# Fitting a Nanobody to a Mixed Polar and Hydrophobic Surface

A site that mixes charged and hydrophobic side chains poses a chemical problem: covering nonpolar surface releases water favorably, but burying a charge is costly unless it finds a partner. The site here, on a DUF5615 domain-containing protein, placed aspartates, lysines and arginines among aromatic and aliphatic residues on helices and strands.

Target sequence: MKFLVDENTGIKVSHFLSEQGYDSVSATEKFLGFTDKVILKKAEQEKRIVITNDKDFGDLIFYHGLNSRGVVLLRLVDESVQNKIKIIKILLEKHQDKIKGNFVVVSENNIRVRKL

Starting nanobody: EVQLVESGGGLVQPGGSLRLSCVGSGRGFSDYSMGWYRQAPGQEPEFLARIFTSGGTDYADSVKGRFTISRDLAKSTVYLQMDYLKPEDTAVYYCNAFNVSTLEEAWGQGTQVTVSS

This is the structural model for those sequences.
């Protein structure tokens, strides 16, 4: 699986995914200054699953129908980098089959999945 | 669960204006992003405009500059102001509500807009 991690989610989350052997890019590192719509076009062109904690960005993805690869929206009470990584690790270990082609909303205690 | 009812459709001449309303019932209206779509017979639904929970907006290129989405949270209502209407705007117009955190979605039953001489 390939990932794009948005600016609000953070560079360190993208680096964690790379350390785990995934092809991950950070919007902060690769697409700084690009609009949300351009970033989404790049993610689609590069066949990347988008990881974001921004509700408006997640909503934009959903109603434009731009993401056939998948979306993970983080809705966490604890927004620390350590907790984001913990939750993503659990998601990849226990629910990896639910990510591709789906809109996934994940919190500390819950996962919601909707096919794109 | 939110329920949506559209109104304000009708017959209008080319170059005219119409304002559509979509009234939501149920709790948590402010937690939904709201949007407008249209569908002409035999065609796929077309996205027109959206207003996010933050108040930010987005528009399809086909209607940018002619259509304006707005909302009144106190009345649980979203509006679509349609100006400079053309015969190709003839369609059934649907209101949509989506809560991106819960993945709950609702659609109205639609209101007919006909632009014709």
């Amino acid at each position: 699986m390939k990932f794009l991690v948005d600016e609000n989610t953070g560079i360190k989350v993208s680096h964690f995914l790379s350390e785990q052997g995934y092809d991950s890019v950070s919007a902060t590192e690769k697409f700084l200054g690009f609009t949300d719509k351009v970033i989404l076009k790049k993610a689609e062109q590069e066949k990347r699953i988008v990881i974001t904690n921004d509700k408006d960005f997640g909503d934009l993805i959903f109603y434009h129908g731009l993401n056939s690869r998948g979306v993970v929206l983080l809705r966490l009470v604890d927004e620390s980098v350590q907790n984001k990584i913990k939750i993503i690790k659990i998601l990849l270990e226990k629910h990896q089959d639910k990510i591709k082609g789906n809109f996934v909303v994940v919190s500390e205690n819950n996962i919601r999945v909707r096919k794109l | 669960e939110v329920q949506l009812v559209e109104s304000g459709g009708g017959l209008v001449q080319p170059g005219g204006s119409l304002r559509l309303s979509c009234v939501g019932s149920g709790r948590g209206f402010s937690d939904y992003s709201m949007g407008w779509y249209r569908q002409a017979p035999g065609q796929e639904p077309e996205f027109l405009a959206r207003i996010f929970t933050s108040g930010g907006t987005d528009y399809a290129d086909s209607v940018k500059g002619r259509f304006t989405i707005s909302r009144d949270l106190a009345k649980s209502t979203v509006y679509l102001q349609m100006d400079y209407l053309k015969p190709e705007d003839t369609a059934v117009y649907y209101c949509n509500a989506f809560n991106v955190s819960t993945l709950e979605e609702a659609w109205g039953q639609g209101t007919q807009v006909t632009v014709s001489s």

All structures and outcomes were a computer model's predictions rather than laboratory measurements. Residues are numbered sequentially along each chain, not by an antibody scheme. A script chose each trial's edits and applied them to the best nanobody so far, called the template.

## Trial 1: Ser101→Val + Glu105→Asp

In the binder's CDR3 loop, Ser101 grazed target Lys55, Arg75, Val105 and Arg112, while Glu105 lay against target Phe62 and formed a salt bridge with Arg114. Computationally, the variant bound far less favorably than the template. It had no reliable pose, leaving the cause unclear.

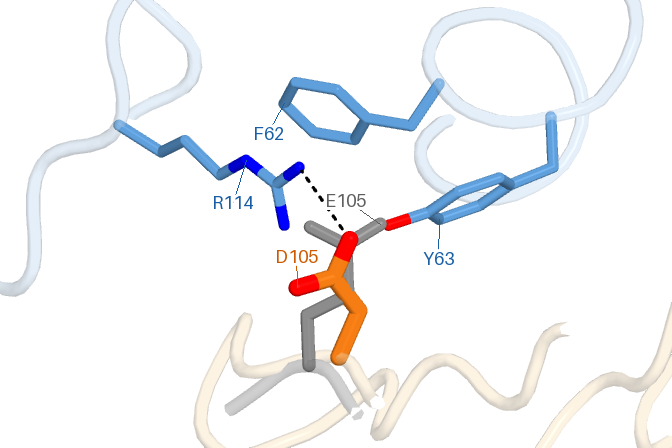
Glu105→Asp near target Phe62, Tyr63 and Arg114, with the old side chain gray, the new one orange and target residues blue. The close-ups each come from a single predicted structure, whose polar contacts are dashed; the discussion ignores those that don't recur across predictions.

## Trial 2: Tyr59→Asp

Binder Tyr59, in CDR2, only brushed target Lys37. Predicted affinity was similar to the template's, and the edit was dropped. Aspartate remained just as peripheral, forming no salt bridge with the lysine.

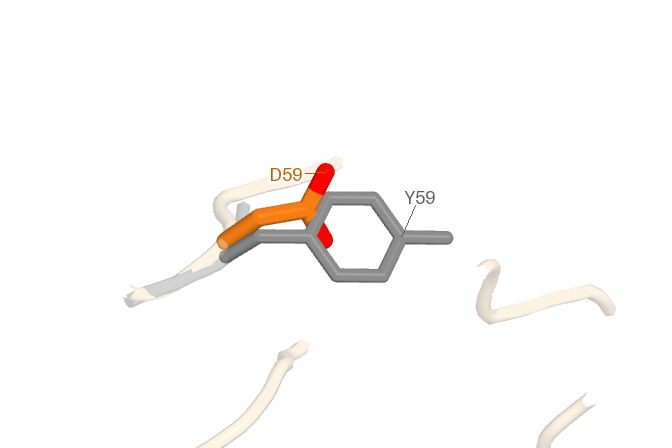
Tyr59→Asp, with no target residue close enough to draw.

## Trial 3: Ser54→Gln + Asp58→Leu

In CDR2, Ser54 hydrogen-bonded to target Asp56, while Asp58 paired with target Lys37 and hydrogen-bonded to Tyr63 and His64. For predicted binding, the pair was detrimental. No dependable pose emerged, perhaps because leucine cannot make those polar bonds or because glutamine was too long.

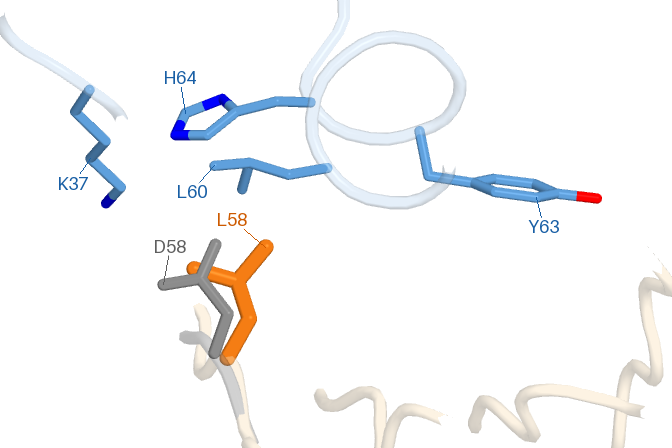
Asp58→Leu near target Lys37, Leu60, Tyr63 and His64.

## Trial 4: Thr102→Lys + Glu105→Asp

Thr102 in CDR3 skimmed target Arg112, and Glu105 engaged target Phe62 and Arg114. Benchmarked against the template, the variant ranked higher for predicted binding and replaced it. Lys102 stayed marginal, whereas Asp105 kept the salt bridge and traded the Phe62 contact for a hydrogen bond to target Tyr63. Binder Phe98 also reached target Asp59. The shorter acid may have let the loop settle, though neither edit was isolated.

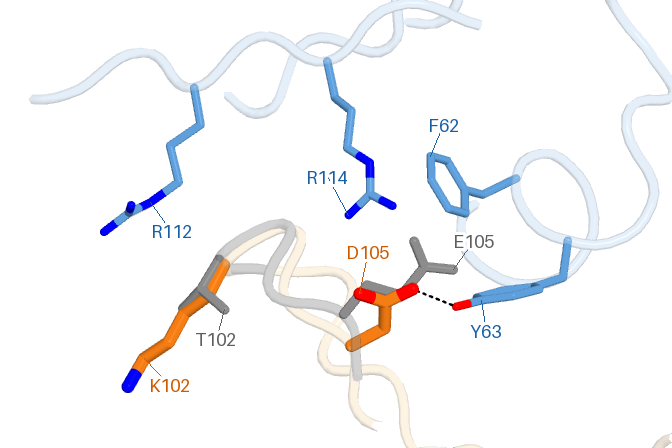
Glu105→Asp and Thr102→Lys near target Phe62, Tyr63, Arg112 and Arg114.

## Trial 5: Tyr59→Asp + Ser101→Val

Binder Tyr59 now had no steady contact, and Ser101 still grazed target Lys55, Arg75, Val105 and Arg112. The predicted effect was neither stronger nor weaker binding, so the template stood. Binder Asp59 brushed target Lys37, and Val101 rested against target Lys55 and Arg75, apparently adding little.

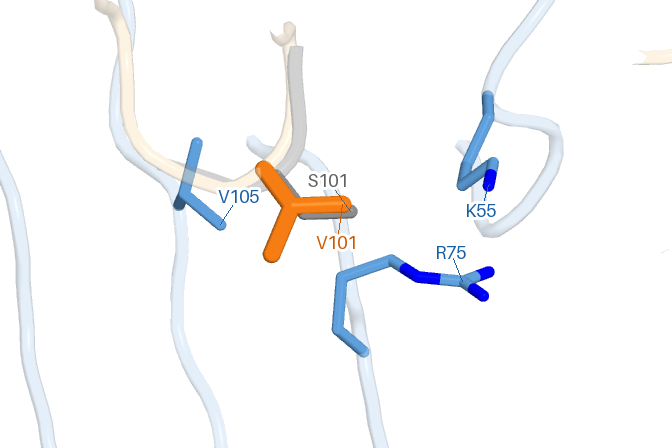
Ser101→Val near target Lys55, Arg75 and Val105.

## Trial 6: Phe98→Tyr + Leu103→Ile

In CDR3, Phe98 contacted target Asp59, Phe62 and Tyr63. Leu103 nestled among the target's strand residues Phe103, Val105, Arg112, Val113 and Arg114, with a backbone hydrogen bond to Arg114. Computationally, the variant bound much less favorably than the template and could not be placed confidently. An added hydroxyl or a branch nearer the backbone may have spoiled a close fit.

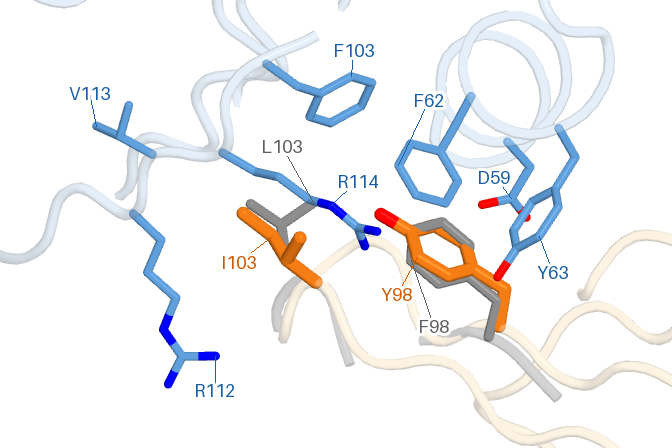
Leu103→Ile and Phe98→Tyr near target Asp59, Phe62, Tyr63, Phe103 and Arg112 to Arg114.

## Trial 7: Ser33→Gly + Thr53→Ser + Leu103→Tyr

Ser33 in CDR1 hydrogen-bonded to target Asp59, Thr53 in CDR2 skimmed target Lys55 and Asp56, and Leu103 sat against the target's strands. Predicted affinity was far lower than the template's, and the pose was uncertain. Losing the serine hydroxyl or crowding the strands with a ring could each explain this.

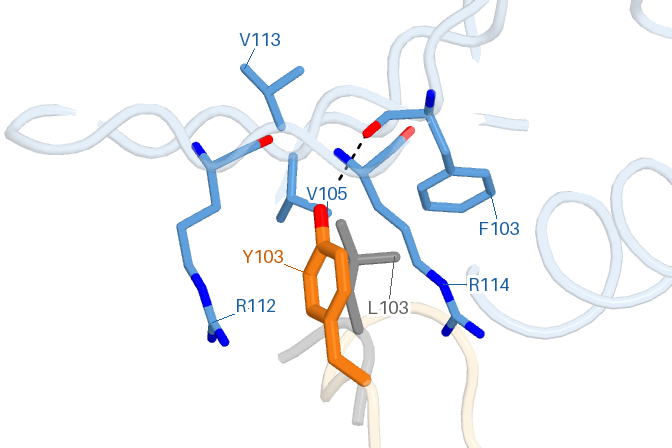
Leu103→Tyr near target Phe103, Val105 and Arg112 to Arg114.

## Trial 8: Ser101→Val

Ser101, in light contact with target Lys55, Arg75, Val105 and Arg112, was changed alone. For predicted binding, the edit was neutral and was not kept. Valine again leaned on Lys55 and Arg75, whose carbon stems can accept nonpolar neighbors. Since this variant contained both edits from trial 1, along with Lys102, the contacts did not explain that earlier loss.

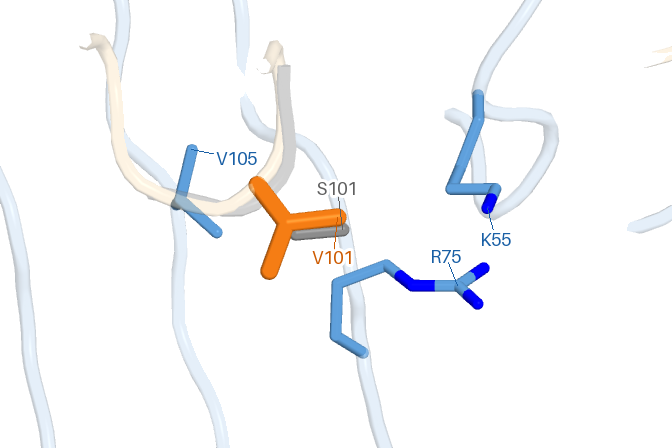
Ser101→Val near target Lys55, Arg75 and Val105.

## Trial 9: Arg50→Gly + Asp58→Thr + Ser101→Val

In CDR2, Arg50 formed a salt bridge with target Asp59 and lay against Tyr63, while Asp58 bonded to target Lys37 and His64. Ser101 grazed the patch around target Lys55. Compared with the template, the variant ranked higher for predicted binding, and all three edits were carried forward.

Both salt bridges vanished. Thr58 kept the His64 hydrogen bond and touched target Leu60, and Val101 met target Lys55 and Arg75. Gly50 hardly touched target Tyr63, which gained hydrogen bonds to the backbone of binder Ser33 and Met34. Removing the long arginine plausibly made room for this tyrosine, although that edit was never tested alone.

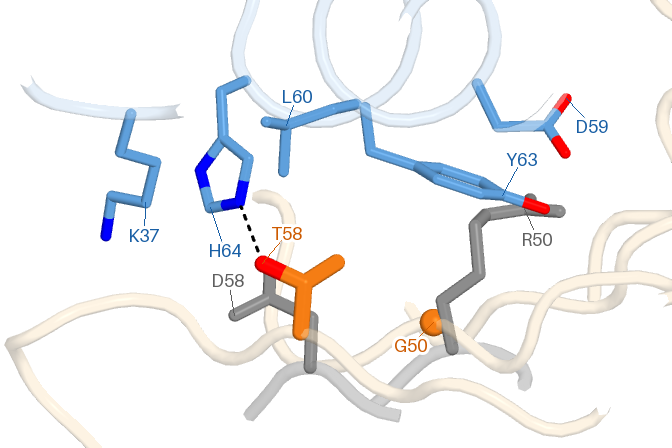
Asp58→Thr and Arg50→Gly near target Lys37, Asp59, Leu60, Tyr63 and His64.

## Trial 10: Phe52→Leu + Tyr59→Asp

Phe52 in CDR2 covered target Asp56, Asp59, Leu60 and Tyr63, while the backbone of binder Tyr59 bonded to target Lys37. The predicted effect was stronger binding, and the variant became the template. Leu52 retained Asp56 and Leu60, and the Lys37 bond survived. Binder Ser33 added a hydrogen bond to target Tyr63, and Thr53 engaged target Lys55 and Asp59. The smaller leucine may have let its neighbors approach, though the edits were not separated here.

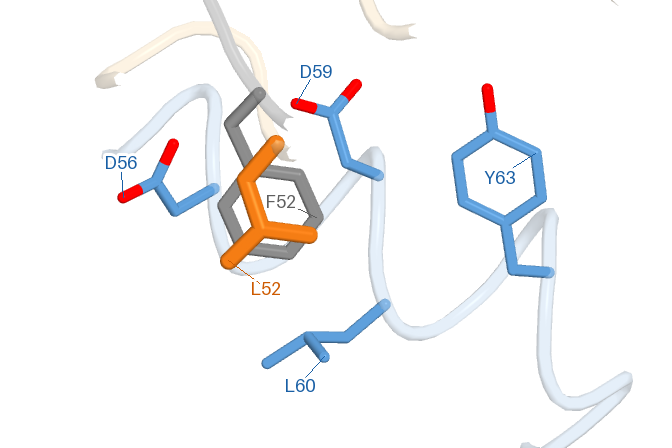
Phe52→Leu near target Asp56, Asp59, Leu60 and Tyr63.

## Trial 11: Leu52→Ile + Thr53→Ser

Leu52 touched target Asp56 and Leu60, and Thr53 contacted target Lys55 and hydrogen-bonded to Asp59. Computationally, the variant bound comparably to the template, which stayed. Ile52 also reached target Asp59 and Tyr63, and Ser53 added a backbone bond to target Asp56, but binder Ser33 lost its hydrogen bonds. Gains and losses seemingly cancelled.

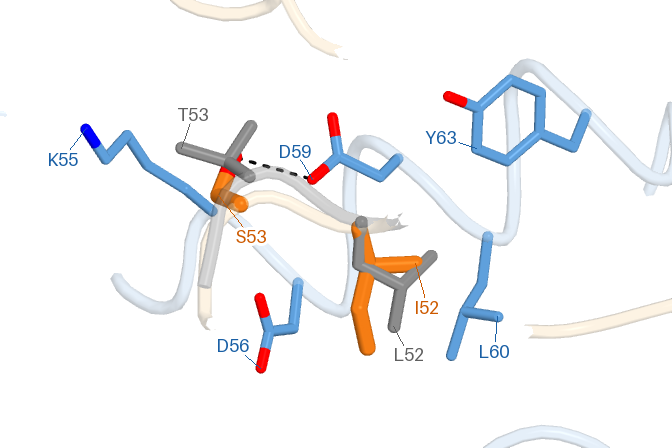
Leu52→Ile and Thr53→Ser near target Lys55, Asp56, Asp59, Leu60 and Tyr63.

## Trial 12: Gly35→Leu + Phe98→Thr + Leu103→Val

Gly35 in CDR1 skimmed target Tyr63, Phe98 lay against target Phe62, and Leu103 held the target's strands. Predicted affinity fell far below the template's, with no credible pose. The edits may have crowded Tyr63 while leaving the hydrophobic contacts underfilled.

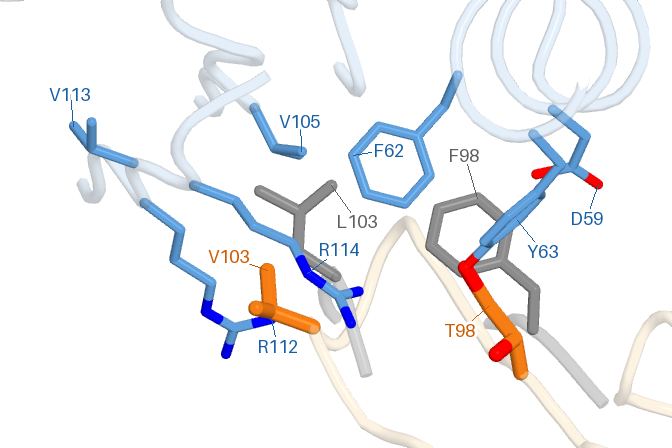
Leu103→Val and Phe98→Thr near target Asp59, Phe62, Tyr63, Val105 and Arg112 to Arg114.

## Trial 13: Leu52→Asn + Val100→Pro

Leu52 contacted target Asp56 and Leu60, while Val100 in CDR3 fitted against target Lys55, Gly58, Leu73 and Phe103. For predicted binding, the pair was strongly detrimental, and the pose was unresolved. Asparagine is a poor partner for leucine, and proline may have distorted the loop.

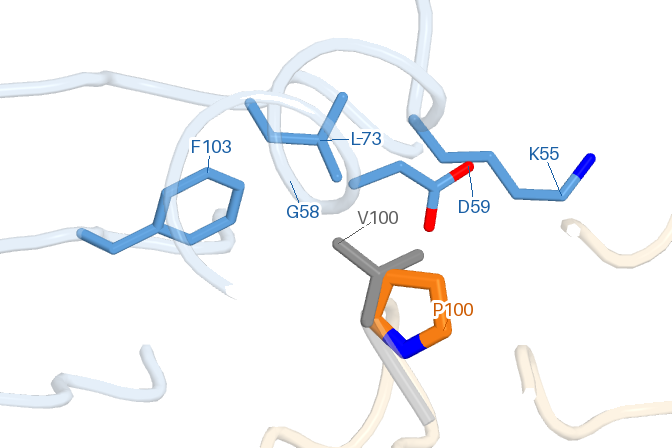
Val100→Pro near target Lys55, Gly58, Asp59, Leu73 and Phe103.

## Trial 14: Leu52→Tyr + Ser54→Arg

Leu52 rested on target Asp56 and Leu60, and Ser54 bonded to that aspartate through both side chain and backbone. Against the template, the variant ranked far lower for predicted binding. Arg54 only grazed Asp56 despite its opposite charge. Tyr52 left Leu60 and reached target Asp59 and Tyr63, while binder Ser33 lost its hold on Tyr63. The added bulk probably disrupted short polar contacts.

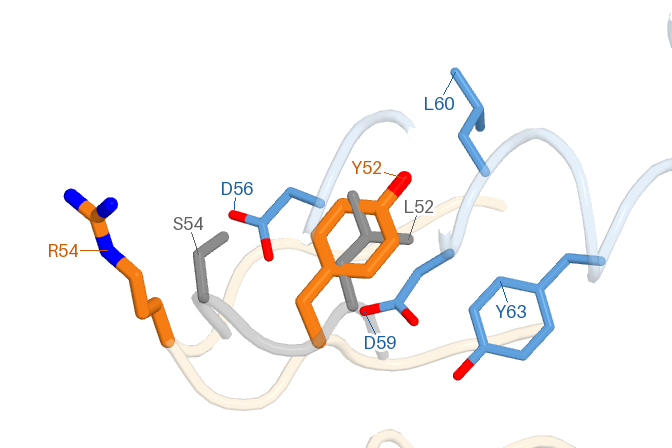
Leu52→Tyr and Ser54→Arg near target Asp56, Asp59, Leu60 and Tyr63.

## Trial 15: Ser33→Ile + Phe98→Tyr

Ser33 hydrogen-bonded to target Asp59 and Tyr63, and Phe98 contacted target Phe62. The predicted effect was much weaker binding, without a trustworthy pose. Isoleucine removed a bonding hydroxyl, while tyrosine added one at a nonpolar contact, and either could have been responsible.

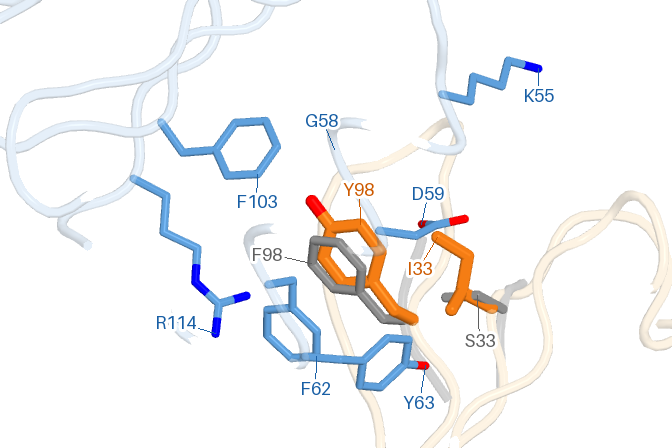
Phe98→Tyr and Ser33→Ile, overlaid on the template's pose, near target Lys55, Gly58, Asp59, Phe62, Tyr63, Phe103 and Arg114.

## Trial 16: Asn96→Phe + Val101→Pro

In CDR3, Asn96 touched target Phe62, and Val101 touched target Lys55. Computationally, the variant bound far less favorably than the template. Both contacts survived and Phe96 reached target Tyr63, but binder Val100 lost target Leu73, and Ser33 lost its backbone bond to Tyr63. The new ring or the rigid proline may have shifted the loops.

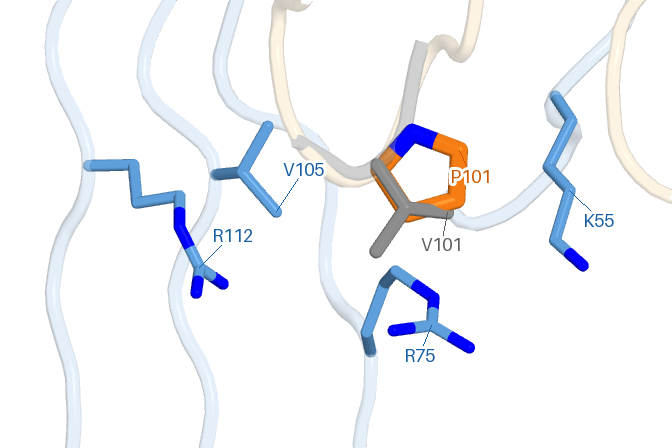
Val101→Pro near target Lys55, Arg75, Val105 and Arg112.

## Trial 17: Ser54→Asn + Asp105→Thr

Ser54 bonded to target Asp56, while Asp105 touched target Phe62 and paired with Arg114. Predicted affinity was much lower than the template's. Asn54 kept the side-chain bond but not the backbone one, and binder Thr53 lost target Lys55 and Asp59. Thr105 retained only Phe62. A displaced CDR2 or the missing salt bridge could have contributed.

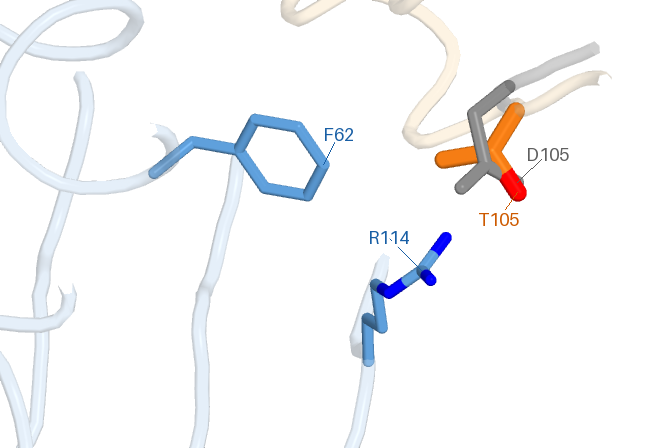
Asp105→Thr near target Phe62 and Arg114.

## Trial 18: Gly35→Ile + Phe98→Gln

Gly35 lay beside target Tyr63, and Phe98 against target Phe62. For predicted binding, these edits were highly detrimental, leaving no reliable placement. As in trial 12, added bulk near Tyr63 coincided with the loss of an aromatic contact, so the two possible causes remained entangled.

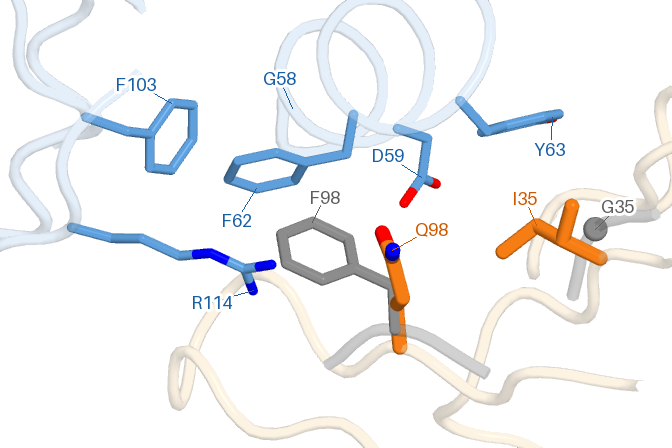
Phe98→Gln and Gly35→Ile near target Gly58, Asp59, Phe62, Tyr63, Phe103 and Arg114.

## Trial 19: Asp105→Leu

Asp105 contacted target Phe62 and formed a salt bridge with Arg114. Benchmarked against the template, the variant ranked higher for predicted binding and was kept. Leu105 gave up the bridge but stayed on Phe62. Binder Phe98 reached target Phe103 and Leu116, and the Gly35 backbone bonded to target Tyr63, though Val100 lost target Phe103. This lone edit suggested that a sizeable hydrophobic side chain suited the position better than an acid, and that the lost bridge alone was unlikely to explain trial 17.

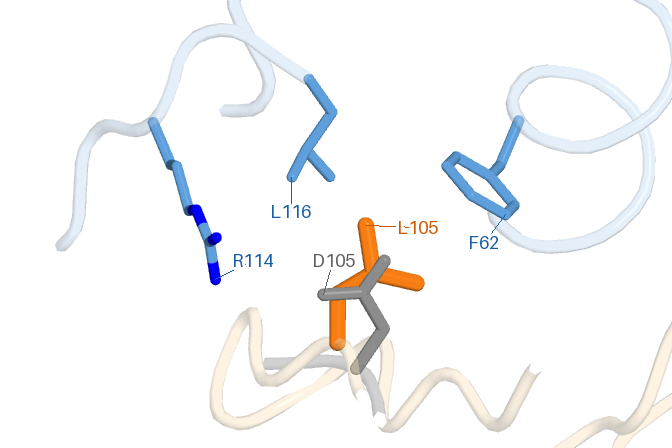
Asp105→Leu near target Phe62, Arg114 and Leu116.

## What the predictions favored

The best design came from trial 19 and had far better predicted binding than the start, with a confidently modelled interface. It carried Arg50→Gly + Phe52→Leu + Asp58→Thr + Tyr59→Asp + Ser101→Val + Thr102→Lys + Glu105→Leu.

Final nanobody: EVQLVESGGGLVQPGGSLRLSCVGSGRGFSDYSMGWYRQAPGQEPEFLAGILTSGGTTDADSVKGRFTISRDLAKSTVYLQMDYLKPEDTAVYYCNAFNVVKLELAWGQGTQVTVSS

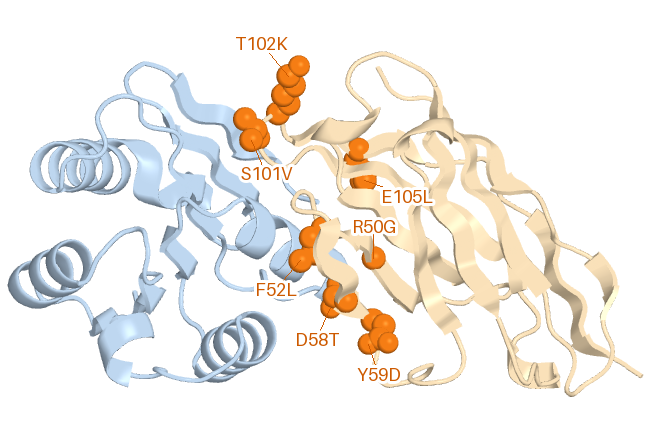
The final complex, with the target pale blue, the binder pale orange and side chains that differ from the start as orange spheres.

The predictions favored a hydrophobic CDR3: Phe98 and Leu105 against target Phe62, Val100 against target Gly58 and Leu73, and Leu103 on the target's strands. Around target Tyr63, they favored small binder residues, Ser33, Gly35 and Gly50, with backbone available for hydrogen bonding and framework Tyr37 and Phe47 alongside. In CDR2, they favored leucine or isoleucine at 52 against target Leu60, and short hydroxyl side chains at 53, 54 and 58 for target Asp59, Asp56 and His64 respectively.

All three original salt bridges were dispensable in the models, although binder Asp61 ended up paired with target Lys41. The predictions argued against replacing Ser33, Phe98 or Leu103, enlarging binder positions 35 or 54, and putting proline at 100 or 101, with the caution that each of these was tried only alongside other edits.